# Reshaping a nanobody against a DUF1311 protein

Our target was a DUF1311 domain-containing protein from Hyphomicrobiales, or possibly one domain of it: MRKIARLITPLLLVPLFLGAPTRPAKAQADFDCKAPQTQMAMNVCAGEDYQAADEELNAVWSDLRDARRDSSTWQAILDAQRLWIPFRDAHCNAEAALYEGGSIQPLIRFSCLAHTTRQRTAQLRDLLMQP

Our starting binder was this nanobody: QVQLVESGGGSVQAGGSLRLSCAASGRTSSLKVMAWFRQAPGKERENVAVIIFRHDITYYAESVKGRFTISRDNAKNTVYLQMNSLKPEDTAVYYCAAGTKLKGFPLQPEEYNYWGQGTQVTVSS

The predicted pose of the binder on its target:
């Protein structure tokens, strides 16, 4: 029997924050997203558009948190966001499932994610603009 | 059954603009995609622009990117092609097409279920 003391190694060295996107340098597959010509290029460009939509959301969220985190309304705002994230993912998976087996499926999923995320960003901006 | 009717073709000088319309009627609820194709004399029909109805996803041929815009008015079942900065090489018959199935991109012409009769666009020097 090895008598090694049980050192509790906390697995929490990686902070759970969505605001640390380290994008790799432009990769070997540089697509022209103004006029993608293949399904692969369309899928990649839709993924990049979703990433841009997510970055916009996070920027507005940061402003909203800074404006409201000490208000009595903050918990309700936070609760809504916590419900929205898994809803977005589940809804866009459901839309994509209608195209299962097709090479277009990632395009539909990412386009859904980008669209839904931009709608949410507009809602958060409206909350930020309230007195 | 779906009927497609194009309009808005005509003659214009290079650098000018035209707007094509394609009105869909009949059993339009099954449509998933609409597209513009063009055919110049002696050439094969080529895809110009596509709009996928789910989230209005658009595609453009390289030769028209930045100059042409496809858009949709869902309330009128109408798709538009705004053509700006027209060149003589844009001269062709333009066809509207619509499809009910969407597996992958690009869609071949035979995958489109419905076609309009075409509208002439002529761009003079």
């Amino acid at each position: 029997m090895r008598k090694i003391a049980r050192l509790i190694t906390p697995l929490l060295l990686v902070p759970l924050f969505l605001g640390a996107p380290t994008r790799p340098a432009k990769a070997q597959a540089d697509f022209d997203c103004k006029a993608p010509q293949t399904q692969m290029a369309m899928n990649v460009c839709a993924g990049e558009d979703y990433q841009a939509a997510d970055e916009e959301l996070n920027a507005v969220w940061s402003d909203l948190r800074d404006a409201r985190r000490d208000s009595s309304t903050w918990q309700a705002i936070l609760d809504a966001q916590r419900l929205w994230i898994p809803f977005r993912d589940a809804h866009c998976n459901a839309e994509a499932a209608l195209y299962e087996g097709g090479s277009i499926q990632p395009l539909i999923r990412f386009s859904c994610l980008a669209h839904t995320t931009r709608q949410r960003t507009a809602q958060l901006r409206d909350l930020l603009m309230q007195p | 059954q779906v009927q497609l009717v194009e309009s808005g073709g005509g003659s214009v000088q290079a650098g000018g603009s035209l707007r094509l319309s394609c009105a869909a009627s009949g059993r339009t609820s099954s449509l998933k995609v609409m597209a513009w194709f063009r055919q110049a004399p002696g050439k094969e029909r080529e895809n110009v622009a596509v709009i996928i109805f789910r989230h209005d996803i658009t595609y453009y041929a390289e030769s028209v990117k930045g100059r042409f815009t496809i858009s949709r008015d869902n309330a009128k079942n109408t798709v538009y092609l705004q053509m700006n900065s027209l060149k003589p090489e844009d001269t062709a018959v333009y066809y509207c097409a619509a499809g009910t199935k969407l597996k992958g991109f690009p869609l071949q012409p035979e995958e489109y279920n419905y076609w309009g009769q075409g509208t002439q666009v002529t761009v003079s020097s």

The target's site combined helical residues, including Met42, Glu95 and His115, with loops around Gln37 and Ser103. The nanobody met it mainly through its CDR2 and CDR3 loops, with some help from the framework. Numbering ran sequentially along each chain, without an antibody scheme.

All structures and binding effects here came from prediction, with nothing measured at the bench. Each candidate carried one substitution and was compared with the best design so far, the template.

## His55 to Tyr

His55 to Tyr, in CDR2, was expected to improve binding. The histidine had hydrogen-bonded to target Glu95 and rested against Ser111, Cys112 and His115. Tyrosine kept all of that and also packed against Glu95. The larger ring apparently fitted well enough to outweigh some packing lost by binder Arg54 and Ile57. This candidate became the template.

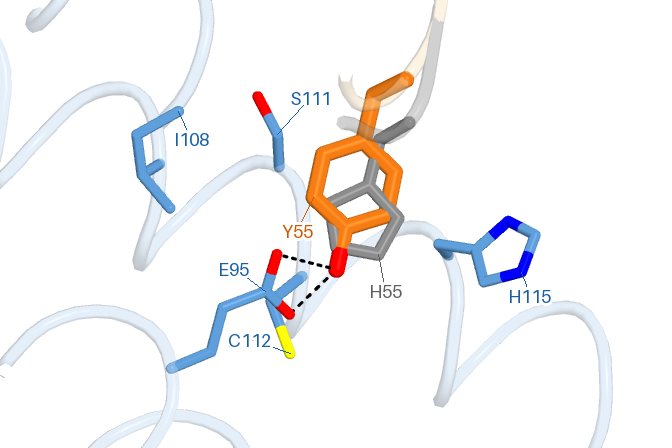
His55 to Tyr, with the old side chain gray, the new one orange, and target Glu95, Ile108, Ser111, Cys112 and His115 blue. Only one of the repeated predictions is pictured each time, with dashes for its possible hydrogen bonds; the text follows the consensus of the predictions, so the two can differ.

## Tyr55 to Ser

Tyr55 to Ser made predicted binding far weaker. The nanobody adopted a different pose, with serine touching target Ala59 and Val60 and hydrogen-bonding to Asp63. Serine had a hydroxyl too, but presumably lacked the reach and surface to hold the patch around target Glu95.

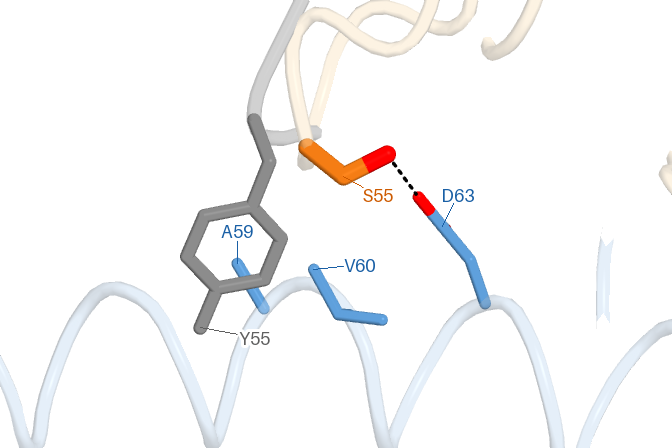
Tyr55 to Ser near target Ala59, Val60 and Asp63, with the old binder laid onto the new pose.

## Tyr59 to Thr

Now, when it came to Tyr59 to Thr, modelled binding stayed about where it was. This CDR2 position traded packing against target Gln37 for packing against Met42, and one contact may have offset the other. The template kept its tyrosine.

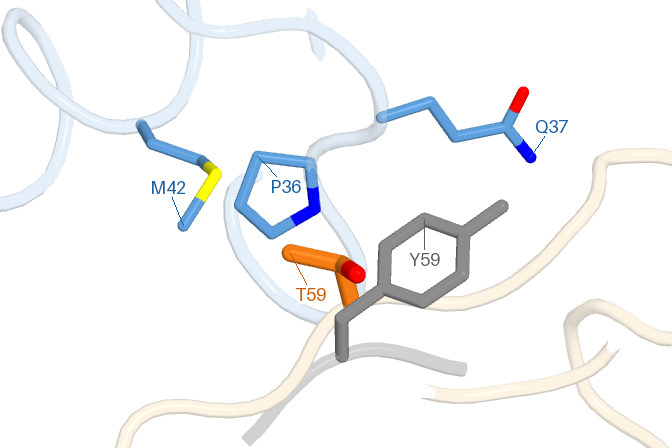
Tyr59 to Thr beside target Pro36, Gln37 and Met42.

## Tyr55 to Asn

It was Tyr55 to Asn that came next, and predicted binding worsened sharply. Where tyrosine had sat against target Glu95, Ser111, Cys112 and His115, this candidate gave no reliable pose to inspect. As with serine, a small polar group seemed a poor replacement for a ring.

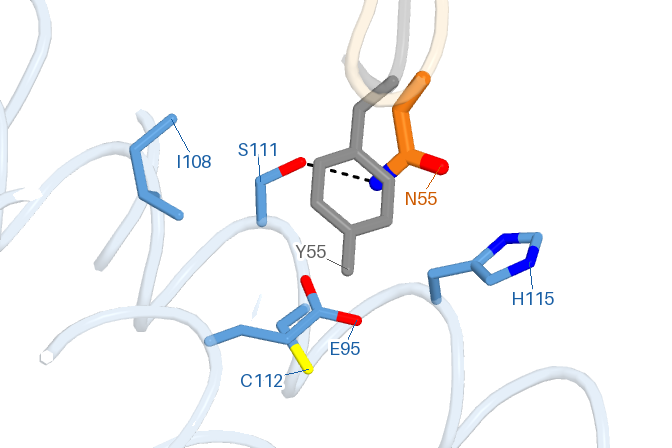
Tyr55 to Asn with target Glu95, Ser111, Cys112 and His115.

## Gly104 to Leu

With Gly104 to Leu, in CDR3, the binder's computed hold loosened. Glycine had only grazed target Gln39, Ser103 and Ile104, and leucine merely brushed Gln39 and Ser103. Binder Leu102 even gained packing on target Tyr99, so the contacts left the loss unexplained. Perhaps the bulk strained the loop.

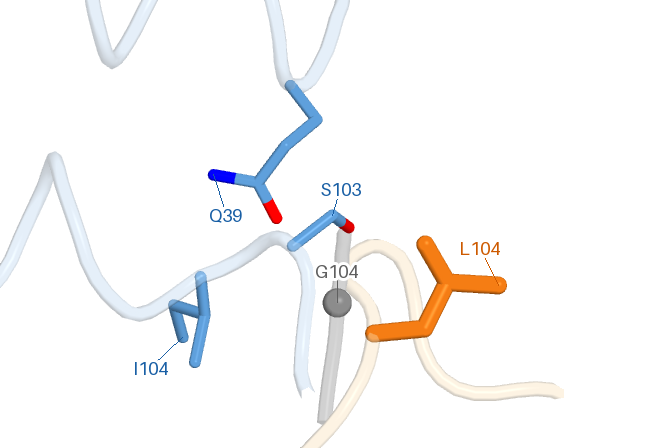
Gly104 to Leu near target Gln39, Ser103 and Ile104.

## Lys103 to Arg

Lys103 to Arg gave roughly equal predicted affinity. At this CDR3 position, both residues hydrogen-bonded through their backbone to the backbone of target Ser103 and Ile104, which probably explains why exchanging similar side chains mattered little. Lysine stayed.

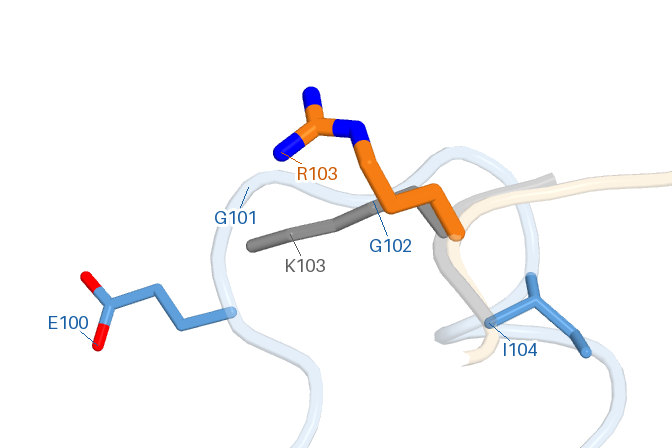
Lys103 to Arg alongside target Glu100, Gly101, Gly102 and Ile104.

## Ile57 to Val

Ile57 to Val, in CDR2, was expected to weaken binding. Both side chains leaned on the target's Leu107, so the contacts offered no clear reason. Valine, one carbon smaller, may have filled the space less snugly.

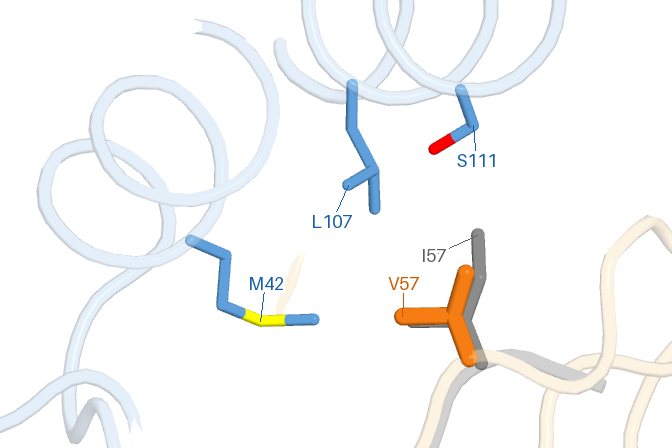
Ile57 to Val with target Met42, Leu107 and Ser111.

## Arg54 to Tyr

Arg54 to Tyr made modelled binding weaker. The CDR2 arginine's salt bridge to target Glu95 gave way to a hydrogen bond, plus packing on Glu95, Ile108 and Ser111. Binder Tyr55 lost its own contacts with Glu95, and Ile57 came off target Leu107, although binder Tyr59 picked up that leucine and Met42. The added packing apparently could not repay the disruption around the acid.

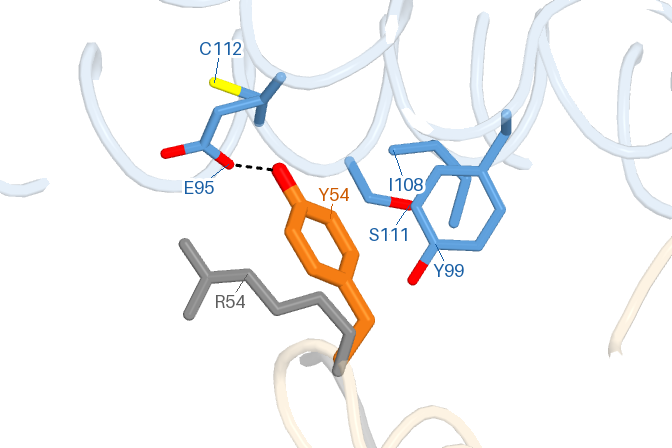
Arg54 to Tyr among target Glu95, Tyr99, Ile108 and Ser111.

## Tyr59 to Pro

As for Tyr59 to Pro, predicted binding stayed much the same. Like threonine, proline exchanged contact with target Gln37 for Met42, suggesting that this template did not depend on an aromatic ring here. The substitution was not carried forward.

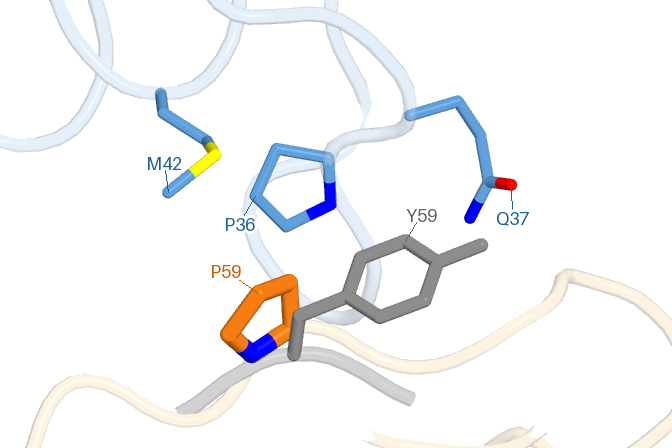
Tyr59 to Pro beside target Pro36, Gln37 and Met42.

## Phe105 to Asn

Then it was the turn of Phe105 to Asn, in CDR3, and computed binding improved. Asparagine gave up packing on target Gln39, but kept the backbone hydrogen bond to it and the contact with Met42. Its side chain also hydrogen-bonded to the backbone of target Gln37, something a phenyl ring could not do.

Nearby, binder Lys103 gained a hydrogen bond to the backbone of target Glu100. Binder Tyr59 shifted from target Gln37 onto Met42 and Leu107, while Ile57 left that leucine. Both the new polar contact and this rearrangement may have helped. The candidate, carrying Tyr55 and Asn105, became the template.

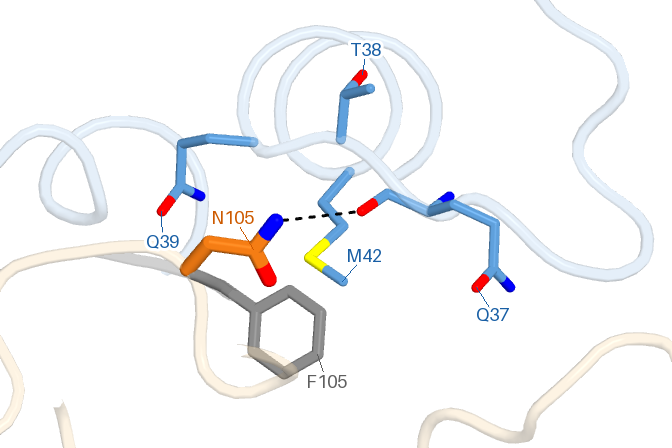
Phe105 to Asn with target Gln37, Thr38, Gln39 and Met42.

## Tyr55 to His

With Tyr55 to His, the predicted hold on the target loosened. The restored histidine still hydrogen-bonded to target Glu95 and touched Cys112 and His115, but lacked tyrosine's packing on Glu95 and Ser111. That again pointed to the value of the larger ring.

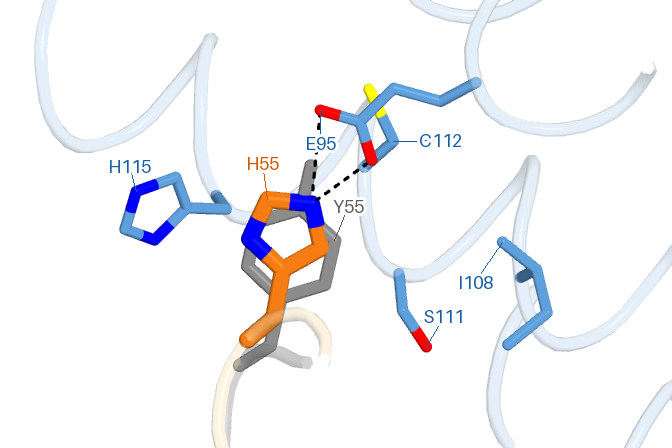
Tyr55 to His near target Glu95, Ser111, Cys112 and His115.

## Asn105 to Ile

Asn105 to Ile brought a loss of predicted affinity. Isoleucine packed against target Met42 and Ile104 but forfeited the hydrogen bond to the Gln37 backbone. Binder Lys103 lost its bond to target Glu100, and binder Tyr59 left Pro36 and Leu107 for Gln37. New contacts from binder Ile57 and Glu62 apparently did not compensate. Like phenylalanine, this nonpolar residue seemed less suited to the spot than an amide.

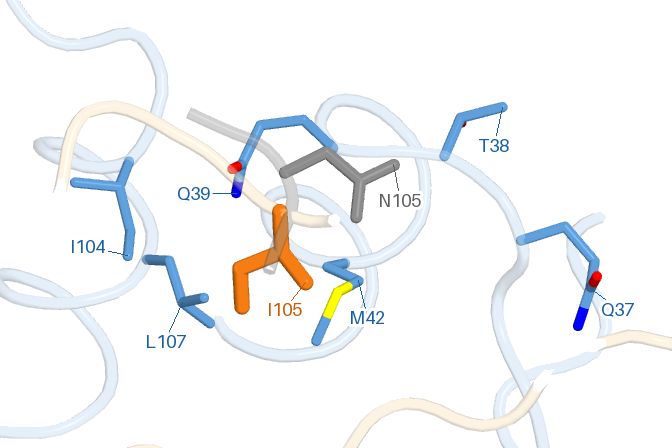
Asn105 to Ile among target Gln37, Gln39, Met42 and Ile104.

## Leu107 to Glu

Changing the binder's own Leu107 to Glu was expected to weaken binding greatly. This CDR3 leucine had nestled against target Gln37 and Met42, whereas glutamate found no lasting contact. Binder Lys103 also lost its hydrogen bonds to target Glu100, Ser103 and Ile104. A charge beside the greasy methionine probably unsettled the wider loop.

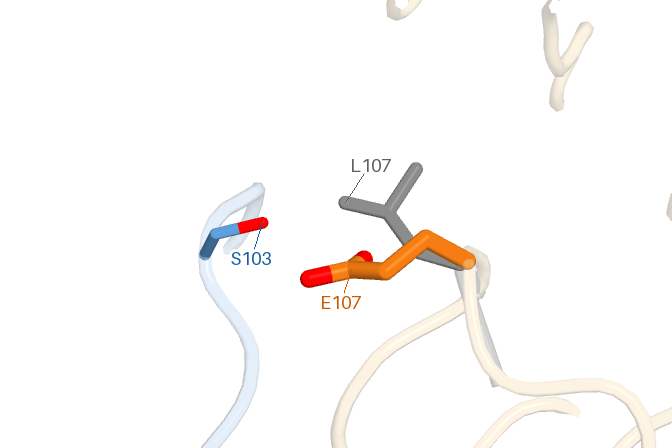
Binder Leu107 to Glu with target Ser103, the old binder laid onto the new pose.

## Tyr59 to Leu

Tyr59 to Leu made computed binding weaker. Tyrosine now spanned target Pro36, Met42 and Leu107, and leucine reached only Met42. Recall that threonine and proline had been tolerated before Asn105 arrived. The ring may have become more valuable once its contacts broadened, though leucine was never tried in the earlier template.

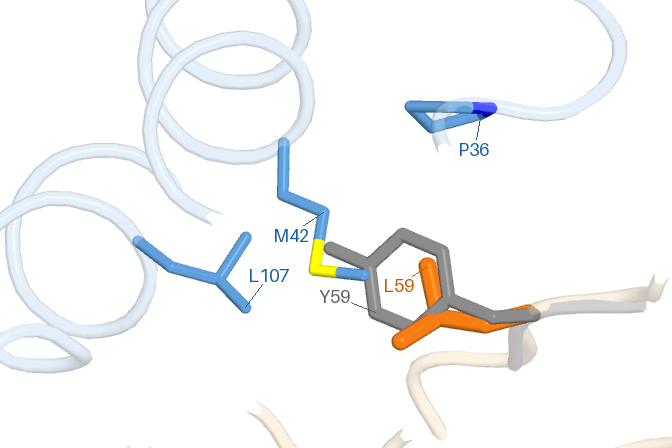
Tyr59 to Leu beside target Pro36, Met42 and Leu107.

## Gly104 to Ala

When it came to Gly104 to Ala, modelled binding stayed about level. Both residues only skimmed target Gln39, Ser103 and Ile104. The loop seemed to accommodate a methyl group more readily than leucine's bulk, and the template kept glycine.

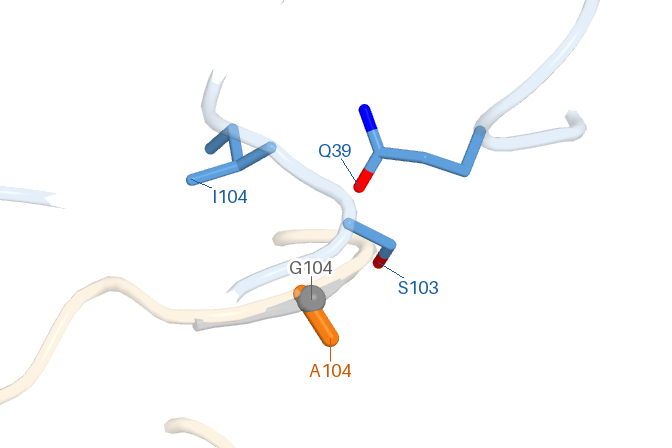
Gly104 to Ala near target Gln39, Ser103 and Ile104.

## Lys32 to Arg

It was Lys32 to Arg that took us to CDR1, and predicted binding held roughly steady. Lysine had scarcely reached target Tyr99, while arginine packed against it and hydrogen-bonded to the backbone of Leu98. Why those additions brought no clear benefit was not evident, and lysine stayed.

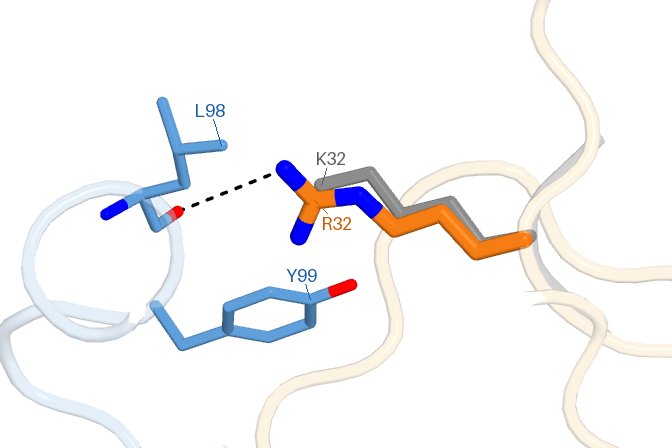
Lys32 to Arg with target Leu98 and Tyr99.

## What this target asked of a binder

The best design combined His55 to Tyr with Phe105 to Asn and was predicted to bind far better than the start: QVQLVESGGGSVQAGGSLRLSCAASGRTSSLKVMAWFRQAPGKERENVAVIIFRYDITYYAESVKGRFTISRDNAKNTVYLQMNSLKPEDTAVYYCAAGTKLKGNPLQPEEYNYWGQGTQVTVSS

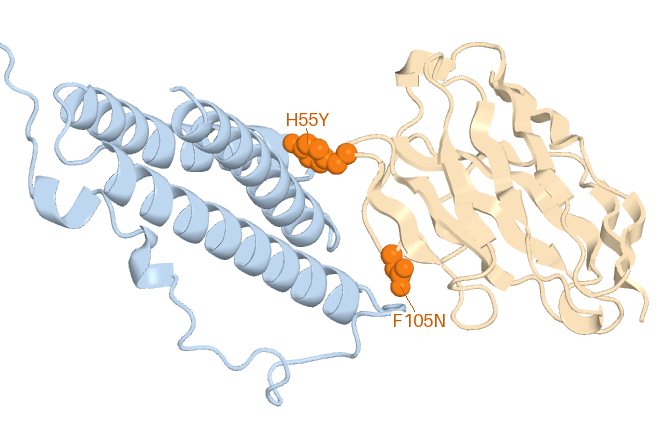
The whole final complex, with the target pale blue, the binder pale orange and the side chains that differ from the start as orange spheres.

In CDR2, the predictions favored a positive charge at binder position 54 and a large, hydrogen-bonding aromatic at 55, both engaging target Glu95. They preferred isoleucine to valine at 57 and, with Asn105 present, tyrosine to leucine at 59.

In CDR3, they favored a small residue at 104, an amide at 105 to reach the target's Gln37 backbone, and a hydrophobic residue at 107 against target Met42. Position 103 paired backbone to backbone with the target and accepted either lysine or arginine.

The predictions argued most strongly against small polar residues at 55 and an acid at 107, and also against bulk at 104 or trading away the salt bridge at 54. Extra contacts alone were no guarantee of better predicted binding.